A nanobody against a DUF2314 protein from Cellvibrionales

The target is a DUF2314 domain-containing protein from the bacterial order Cellvibrionales. The sequence used may represent one domain of it.

Target sequence: MWDDPVLTNIEEHFWENRNGEVEQQKNPETFDIPSKEIRINLKRGQAAKLAFDIQTQDEDGSVQVSGERMWVIVLKKTKGHFLGILDNEPGCIEPGSGYLETGCKLWFKPEHVIGIDNPPMDYLTSSYPNEFST

Starting nanobody (VHH, 117 residues): QVQLVESGGGLVQSGDSLRLSCTASGRYISYYDKGWYRQAPGKRRELVADIDSGGSTIYADSVKGRFTISRDNTKDTVYLQMNSLKPEDTAVYYCNAWGGMWRSDYWGKGTQVTVSS

Folding the sequences together gives this model.
Amino acid sequence: MWDDPVLTNIEEHFWENRNGEVEQQKNPETFDIPSKEIRINLKRGQAAKLAFDIQTQDEDGSVQVSGERMWVIVLKKTKGHFLGILDNEPGCIEPGSGYLETGCKLWFKPEHVIGIDNPPMDYLTSSYPNEFST
Amino acid sequence: QVQLVESGGGLVQSGDSLRLSCTASGRYISYYDKGWYRQAPGKRRELVADIDSGGSTIYADSVKGRFTISRDNTKDTVYLQMNSLKPEDTAVYYCNAWGGMWRSDYWGKGTQVTVSS
């Protein structure tokens, strides 16, 4: 079965990832990201920090876009894209909304990566047993 | 576990300043990303500012230039300096810590900020 990476966009999906390389160029004094070599070479089980722009609606119908930085556990790389699983709960969305929540899978590119970390294997196996096993 | 306690909220007039504090307890708290969210009645909770473990910051467009987030790792405390306050800033402000590789998100109970015209 083919995996065809699909990036989100805010108009169709109500959220998207910010390009971290663009953000670094805009704010070089305050916004720093891992080197391109490090970002391209992310492996299964590492965590990538991504910047999310998330569209929400207030009770009066007003539309807002809120930015959040959240962690995504890398599952695999294919066709220049990473598949990952969201490891944080979005702070601006009600739980159970269905369009972005902890445990959902998402595609991203090296240019979206603004941070990297290495979760312990026992965290991965306990939190995502369908993806990681001993 | 991580616990977060906010302080510094209150009632002020338009144009005033306030400084919010969030004191964290728990092991390795300096390695967490920390941020401030706010929620006014009838509105969704929105990110105001965050600061990552390396000191990189982001701000909501509505507060850029007026608010400053900072951290003091010796006190395990994150601050939000709020200058030039407007009635639109009225909300409950929540401290949030997230992004520990083996931890869930943590939230404080919130502190009320009210800005009268």
């Amino acid at each position: 079965m083919w995996d065809d990476p699909v990036l989100t966009n805010i108009e169709e999906h109500f959220w998207e990832n910010r390009n971290g390389e663009v953000e670094q160029q805009k704010n070089p004094e305050t916004f720093d990201i891992p080197s391109k070599e490090i970002r391209i070479n992310l492996k299964r089980g590492q965590a990538a920090k991504l910047a999310f722009d998330i569209q929400t609606q207030d009770e009066d119908g007003s539309v807002q876009v809120s930015g959040e930085r959240m962690w995504v556990i890398v599952l695999k790389k294919t066709k220049g894209h990473f598949l990952g699983i969201l490891d944080n709960e979005p702070g601006c969305i009600e739980p159970g909304s269905g369009y972005l929540e902890t445990g959902c899978k998402l595609w991203f590119k090296p240019e979206h990566v603004i941070g990297i970390d290495n979760p312990p294997m026992d965290y991965l196996t306990s939190s995502y047993p369908n993806e990681f096993s001993t | 576990q991580v616990q977060l306690v906010e302080s510094g909220g209150g009632l002020v007039q338009s144009g005033d300043s306030l400084r919010l504090s969030c004191t964290a307890s728990g092991r390795y708290i300096s390695y967490y990303d920390k941020g401030w969210y706010r929620q006014a009645p009838g509105k969704r909770r929105e990110l105001v500012a965050d600061i990552d473990s390396g000191g990189s910051t982001i701000y909501a467009d509505s507060v850029k230039g007026r608010f400053t987030i900072s951290r003091d790792n010796t006190k395990d405390t994150v601050y939000l300096q709020m200058n030039s306050l407007k009635p639109e800033d009225t909300a409950v402000y929540y401290c949030n810590a997230w992004g520990g590789m083996w931890r869930s998100d943590y939230w404080g109970k919130g502190t009320q900020v009210t800005v009268s015209s």

The site spans strands, loops and one helical residue. Target Lys49 and Arg69 face the nanobody's CDR1 and CDR2, while an acidic region including target Asp58, Glu68 and Glu94 faces its framework. CDR3 reaches target Arg69, Asn88, Glu89, Pro120 and Tyr123. Numbering is sequential along each chain and follows no antibody scheme.

All structures and binding outcomes here are computed, and none is measured. Every mutation is in the binder, and each design is made from and compared with the template, the best design up to that point.

Design 1. The mutation p.Ser56Leu replaces a CDR2 serine that hydrogen-bonds to the backbone of target Thr30 and, through both side chain and backbone, to target Arg69. Predicted affinity decreases. Leucine rests against target Phe31, Arg69 and Ile114 and keeps the backbone bond, but the added nonpolar contact apparently does not repay the loss of the hydroxyl's two bonds. The starting design remains the template.

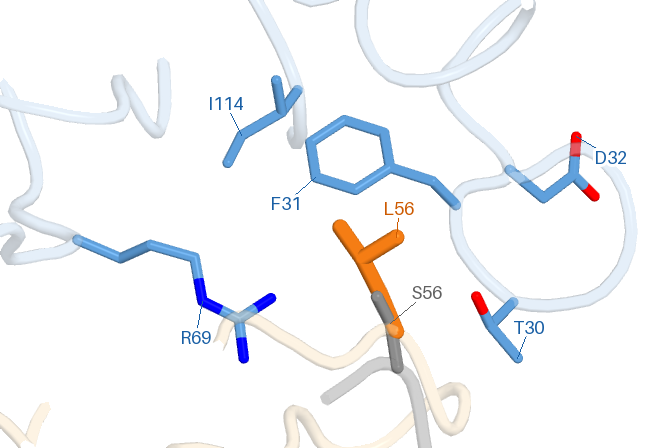
The mutation p.Ser56Leu near target Thr30, Phe31, Arg69 and Ile114, with the old side chain gray, the new one orange and target residues blue. In every panel, a dashed line is a polar contact in that particular model; the text goes by what most predictions agree on, which may be fewer bonds.

Design 2. Two CDR3 mutations are combined, p.Trp98Ala and p.Arg103Lys. The tryptophan hydrogen-bonds to the backbone of target Arg69, and the arginine only grazes target Tyr123. The design comes out far behind in the prediction and is dropped. No reliable binding mode emerges. Removing a large ring is the more drastic change, but the pair cannot be separated here.

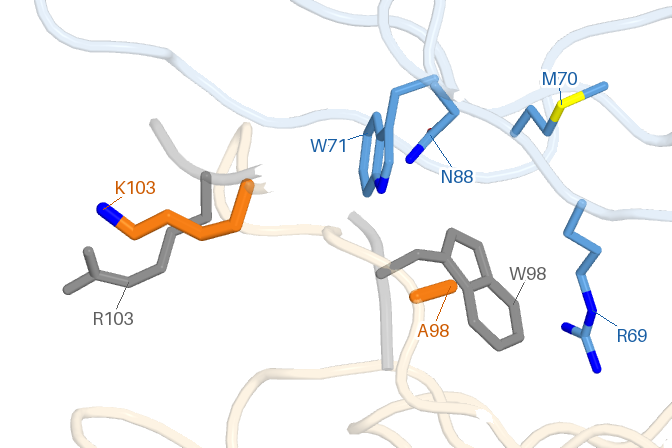
The mutations p.Trp98Ala and p.Arg103Lys, with target Arg69, Met70, Trp71 and Asn88.

Design 3. Here p.Asp52Gln accompanies p.Arg103Tyr. Binder Asp52 forms salt bridges with target Lys49 and Arg69, while binder Arg103 lies at the margin, by target Tyr123. Predicted affinity falls steeply, and the template stands. The complex is too uncertain for contacts to be assigned. Losing a carboxylate between two positive groups is a plausible cause, although the tyrosine may contribute.

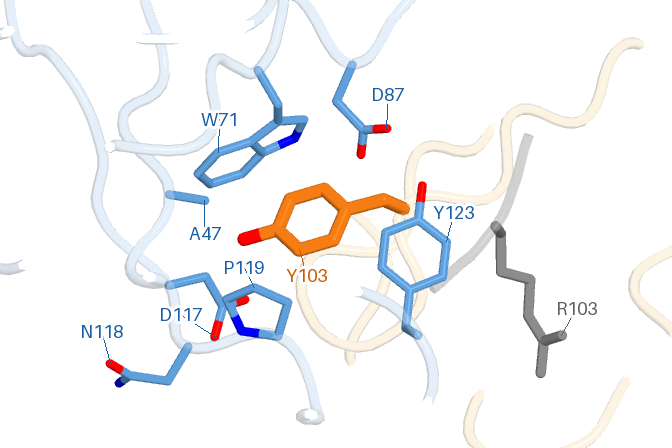
The mutation p.Arg103Tyr, with target residues including Trp71, Asp87, Asp117 and Tyr123.

Design 4. Two aspartates become serines, through p.Asp33Ser and p.Asp105Ser. The first, in CDR1, pairs with target Lys49. The second, in CDR3, hydrogen-bonds to target Asn88 and the backbone of Glu89, close to that glutamate's like charge. By the score, the result is far inferior, and it is discarded. With no dependable placement of the binder, one can only infer that any relief of repulsion is outweighed by lost polar bonds.

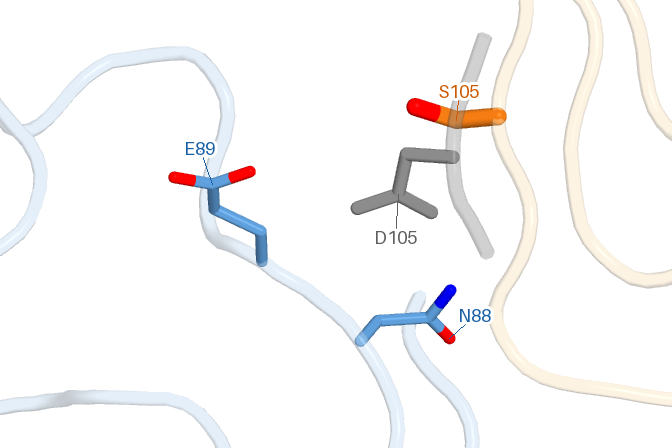
The mutation p.Asp105Ser beside target Asn88 and Glu89.

Design 5. The single mutation p.Asp33Asn exchanges the carboxylate that pairs with target Lys49 for an amide. The modelled interface deteriorates severely, so Asp33 stays. The binder no longer finds a convincing position. Since asparagine preserves size and shape, the negative charge is probably what matters, which would also fit the serine result.

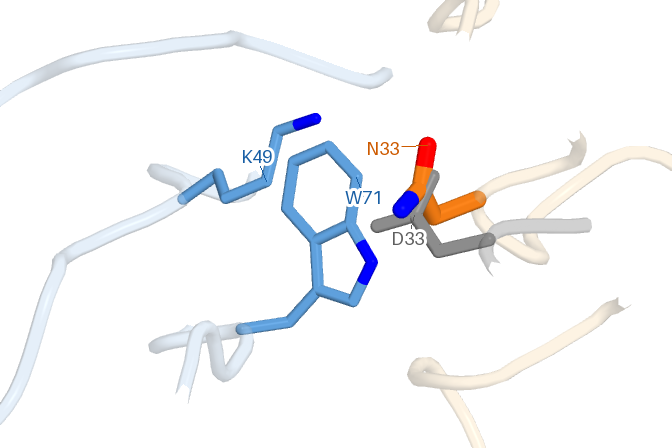
The mutation p.Asp33Asn near target Lys49 and Trp71.

Design 6. CDR2 receives p.Asp50Asn and p.Ser56Asn. Binder Asp50 forms a salt bridge with target Arg69, and Ser56 hydrogen-bonds to that arginine and to the backbone of target Thr30. Predicted affinity decreases sharply, and neither mutation is kept. The model settles on no trustworthy complex. Both changes disturb partners of the same arginine, so lost charge, altered bonding geometry or both may be responsible.

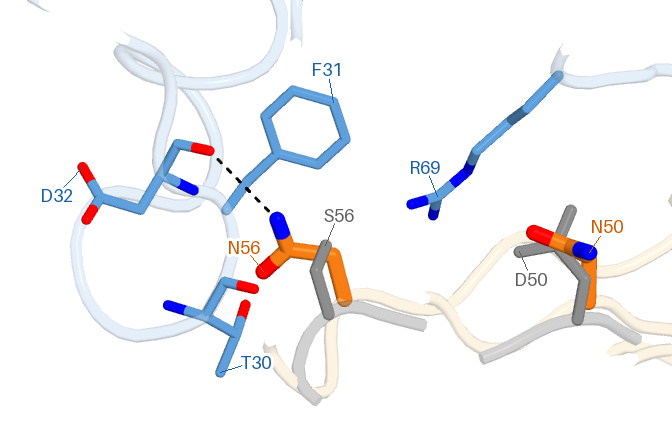
The mutations p.Asp50Asn and p.Ser56Asn, with target Thr30, Phe31, Asp32 and Arg69.

Design 7. The mutations p.Gly99Arg and p.Arg103Lys alter two CDR3 residues that make only glancing contact, with target Trp71 and Tyr123 respectively. Predicted affinity increases, and this design becomes the template. Binder Arg99 lies against target Trp71 and forms a salt bridge with target Asp117. Lys103 rests on target Tyr123, and binder Asp33 gains a hydrogen bond to Trp71. Arginine suits a spot offering both an aromatic face and a carboxylate, though the gain belongs to the pair. The presence of Lys103 also points toward the alanine as the problem in design 2.

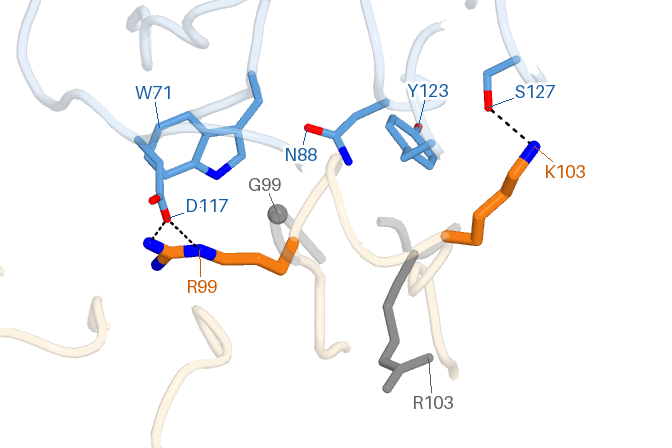
The mutations p.Gly99Arg and p.Arg103Lys, with target residues including Trp71, Asp117 and Tyr123.

Design 8. This design carries p.Thr57Ile, at a CDR2 residue that brushes target Arg69, and p.Trp98Gln, at the residue bonded to that arginine's backbone. It is much inferior by the score and is set aside. Yet Gln98 preserves the hydrogen bond, and Ile57 makes a backbone-to-backbone bond with target Thr30. Binder Asp50, Ile58 and Lys103 also gain contacts, with target Arg69, Phe31 and Thr102 respectively. These contacts do not explain the loss.

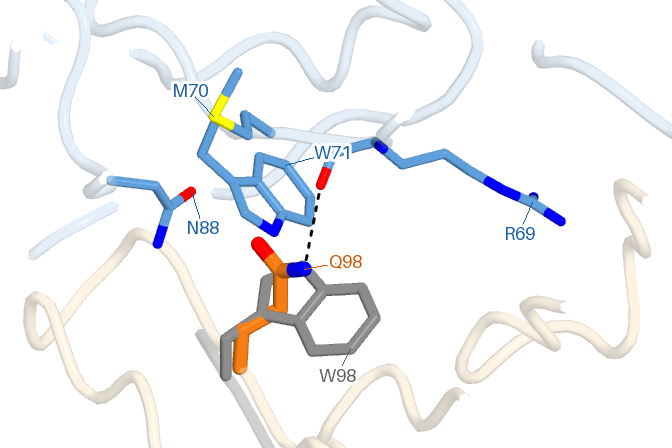
The mutation p.Trp98Gln, with target Arg69, Met70, Trp71 and Asn88.

Design 9. With p.Gly100Gln, a side chain is added to a CDR3 glycine whose backbone hydrogen-bonds to target Tyr123. Predicted affinity falls a long way, and the glycine is retained. Glutamine contacts target Ala47, Trp71, Asp117 and Pro119 and hydrogen-bonds to Asp117, while binder Ile58 reaches target Phe31. The bond to Tyr123 disappears, however. The loop may need a backbone shape that glycine adopts most easily.

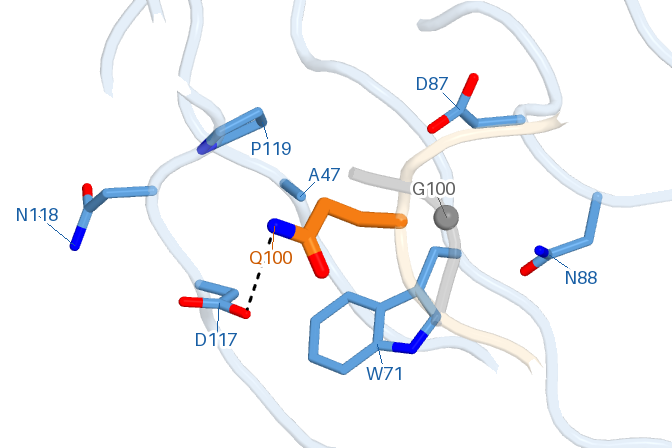
The mutation p.Gly100Gln among target residues including Ala47, Trp71, Asp117 and Pro119.

Design 10. The mutations p.Trp98Gln and p.Gly100Ser change the residues that hydrogen-bond to the target's Arg69 backbone and Tyr123 respectively. The modelled interface deteriorates markedly, leaving the template unchanged. Gln98 again keeps its bond, while Ser100 trades Tyr123 for contact with target Trp71 and a bond to target Asp117. Binder Ser56 regains its bond to target Thr30, but binder Arg44 loses contact with target Thr56, and binder Asp105 its bond to target Glu89. A shifted CDR3 could account for the decline, with either mutation contributing.

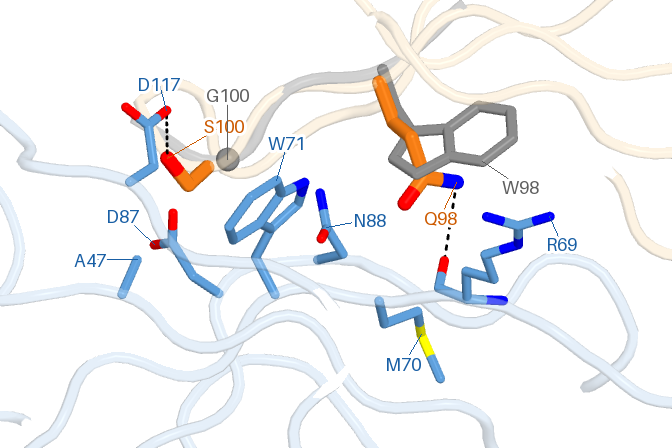
The mutations p.Trp98Gln and p.Gly100Ser, with target residues including Arg69, Trp71 and Asp117.

Design 11. In this design p.Asp52Tyr is paired with p.Asp105Glu. The old residues bridge target Lys49 and Arg69 and hydrogen-bond to target Asn88 and the Glu89 backbone, respectively. It finishes far behind in the prediction and goes no further. No credible docking is obtained. Tyrosine puts neutral bulk where a charge pair stood, and the longer glutamate may misplace its carboxylate.

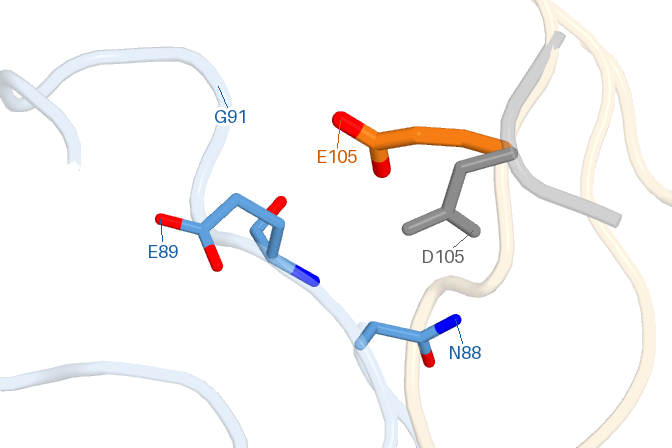
The mutation p.Asp105Glu, laid onto the earlier design's pose, with target Asn88, Glu89 and Gly91.

Design 12. Now p.Trp98Gln is made alone, at the tryptophan bonded to the backbone of target Arg69. Predicted affinity decreases greatly, so Trp98 remains. This time the binder's position is unresolved. The glutamine is thus sufficient for a loss as broad as those in designs 8 and 10. Because it can make the hydrogen bond in those designs, the indole probably supplies something more, perhaps bulk that supports CDR3.

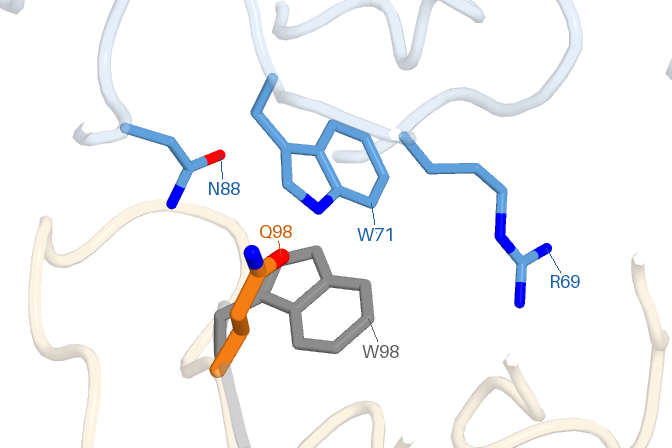
The mutation p.Trp98Gln near target Arg69, Trp71 and Asn88.

Design 13. The mutations p.Gly100Val and p.Lys103Asn both affect neighbours of target Tyr123: the glycine bonds to it through its backbone, and the lysine lies against it. The pair is far inferior by the score and is rejected. The model offers no firm arrangement of the chains. Branched valine would restrict the backbone, consistent with the other substitutions at position 100, but the shorter asparagine may also cost contact.

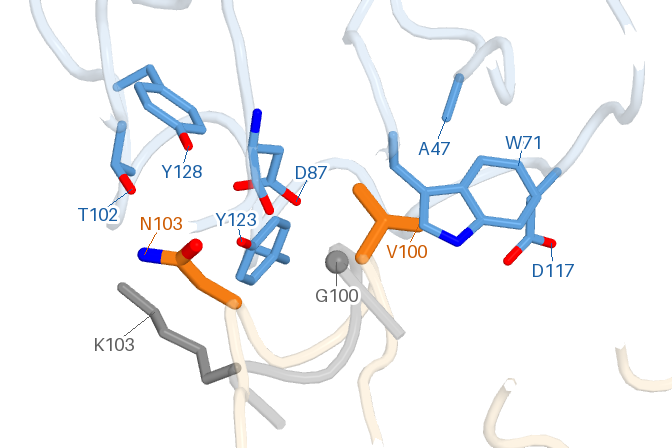
The mutations p.Gly100Val and p.Lys103Asn, with target residues including Trp71, Asp117 and Tyr123.

Design 14. Phenylalanine enters at two positions, through p.Ile58Phe and p.Trp102Phe. In the template, binder Ile58 leans on target Arg69, and Trp102 has no persistent target contact. The modelled interface improves, and both mutations pass into the new template. Phe58 nestles among target Arg18, Phe31, Ala51, Gly67, Glu68 and Arg69, whereas Phe102 only skims target Asp87 and Tyr123. Binder Leu47 loses its contacts with target Ser66 and Gly67, and binder Asp105 its bond to target Asn88. Better filling around position 58 is the likelier source of the gain, although the mutations are not separated.

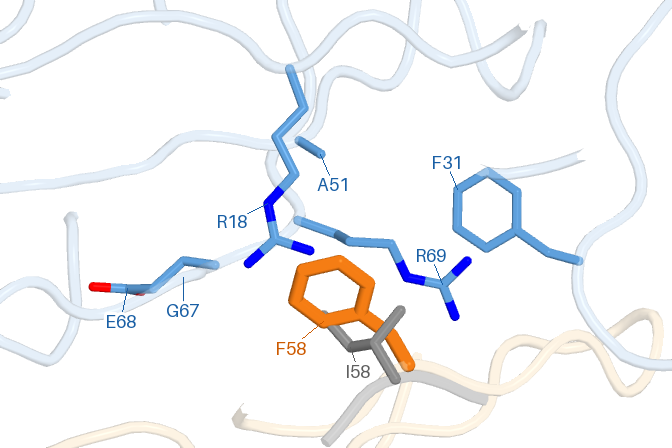
The mutation p.Ile58Phe among target Arg18, Phe31, Ala51, Gly67, Glu68 and Arg69.

Design 15. The mutations p.Asp50Gln and p.Asp52Trp replace CDR2 aspartates that now pair with target Arg69 and Lys49 respectively. Predicted affinity falls heavily, and both aspartates are kept. No well-defined complex results. The likely reason is that two positive target groups lose carboxylate partners at once, perhaps with crowding from the tryptophan.

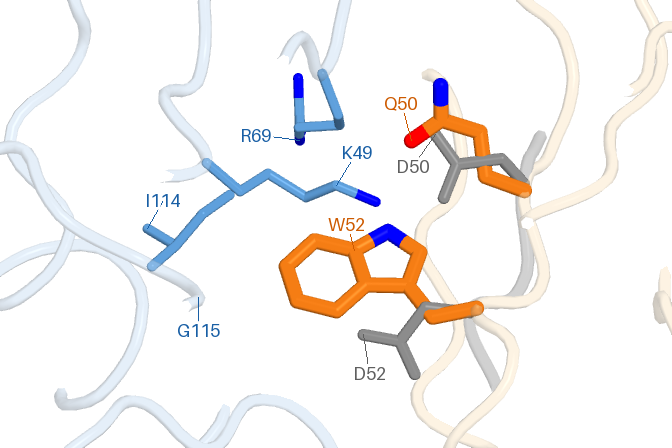
The mutations p.Asp50Gln and p.Asp52Trp, with target Lys49, Arg69, Ile114 and Gly115.

Design 16. The mutation p.Phe58Leu puts an aliphatic side chain in place of the ring lying among target Arg18, Phe31, Ala51 and residues 67 to 69. This design comes out behind in the prediction, and Phe58 stays. Leucine reaches only Arg69, and binder Thr57 loses a backbone bond with target Thr30. The return of binder Leu47 to target Gly67, and of binder Asp105 to target Asn88, does not compensate. Like isoleucine, leucine seems to lack the ring's breadth, which supports a role for Phe58 in design 14.

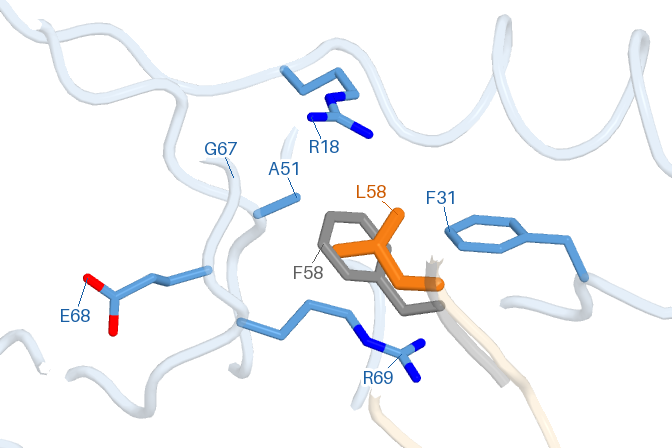
The mutation p.Phe58Leu, with target Arg18, Phe31, Ala51, Gly67, Glu68 and Arg69.

Design 17. Here p.Asp50Trp and p.Asp52Glu alter the salt-bridge partners of target Arg69 and Lys49 respectively. The modelled interface deteriorates drastically, and the template holds. The binding geometry cannot be established. Keeping a negative charge at position 52 is not enough in this combination: the lost charge or added bulk at 50, or glutamate's extra length, may be the cause.

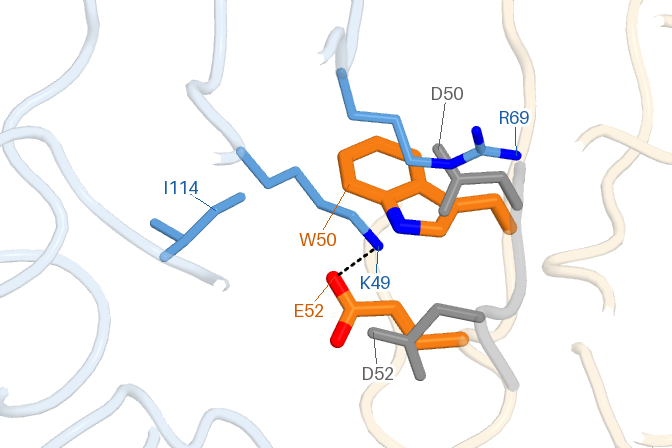
The mutations p.Asp50Trp and p.Asp52Glu, with target Lys49, Arg69 and Ile114.

Design 18. The mutation p.Met101Gly removes a CDR3 side chain that rests on target Pro119. Predicted affinity rises, and the mutation is adopted. The backbone of Gly101 hydrogen-bonds to target Asp87. A second consecutive glycine may let the loop turn to make this bond, which apparently outweighs the methionine's contact.

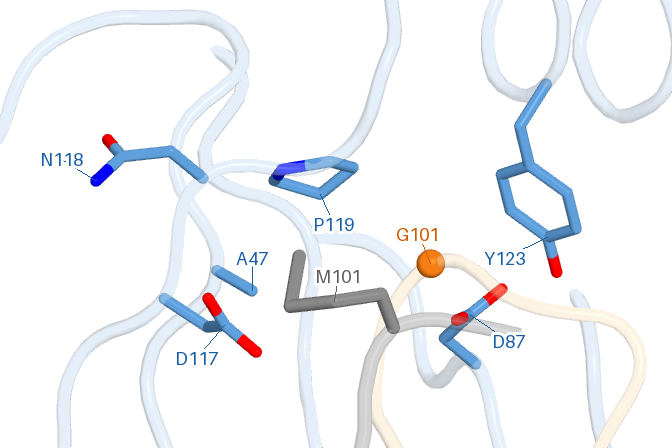
The mutation p.Met101Gly, with target residues including Asp87, Asp117, Pro119 and Tyr123.

Design 18 is the best overall, with a confidently modelled interface and a predicted affinity far above that of the start. It carries p.Ile58Phe, p.Gly99Arg, p.Met101Gly, p.Trp102Phe and p.Arg103Lys.

Final sequence: QVQLVESGGGLVQSGDSLRLSCTASGRYISYYDKGWYRQAPGKRRELVADIDSGGSTFYADSVKGRFTISRDNTKDTVYLQMNSLKPEDTAVYYCNAWRGGFKSDYWGKGTQVTVSS

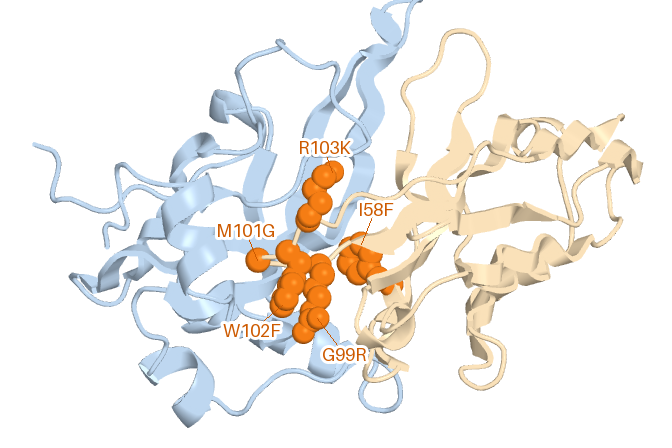
The whole final complex, with the target pale blue, the binder pale orange and side chains that differ from the start as orange spheres.

The predictions favor a binder that meets target Lys49 and Arg69 with short acidic side chains at positions 33, 50 and 52. The evidence is cleanest for Asp33, since the other two are only changed in pairs. Nearby, they favor a small hydroxyl at 56, bonded to target Thr30 and Arg69, and an aromatic ring at 58, spread across target Arg18, Ala51 and residues 67 to 69.

In CDR3 they favor tryptophan at 98, arginine at 99 opposite target Asp117, and glycines at 100 and 101, the latter bonding to target Asp87. Phe102, which ends up against target Pro120, and Lys103 are compatible, but their individual value is unknown. Binder framework residues 37, 42 to 45 and 47 meet target residues 56 to 59, Glu68, Gly91 and Glu94, although no mutation tests them.

By these predictions, the changes to avoid are neutralizing the acidic cluster, replacing Trp98 with a smaller residue, adding a side chain at 100, and placing leucine at 56 or 58. Extra contacts alone are no guide when they displace the hydrogen bonds or loop shape on which the modelled interface appears to depend.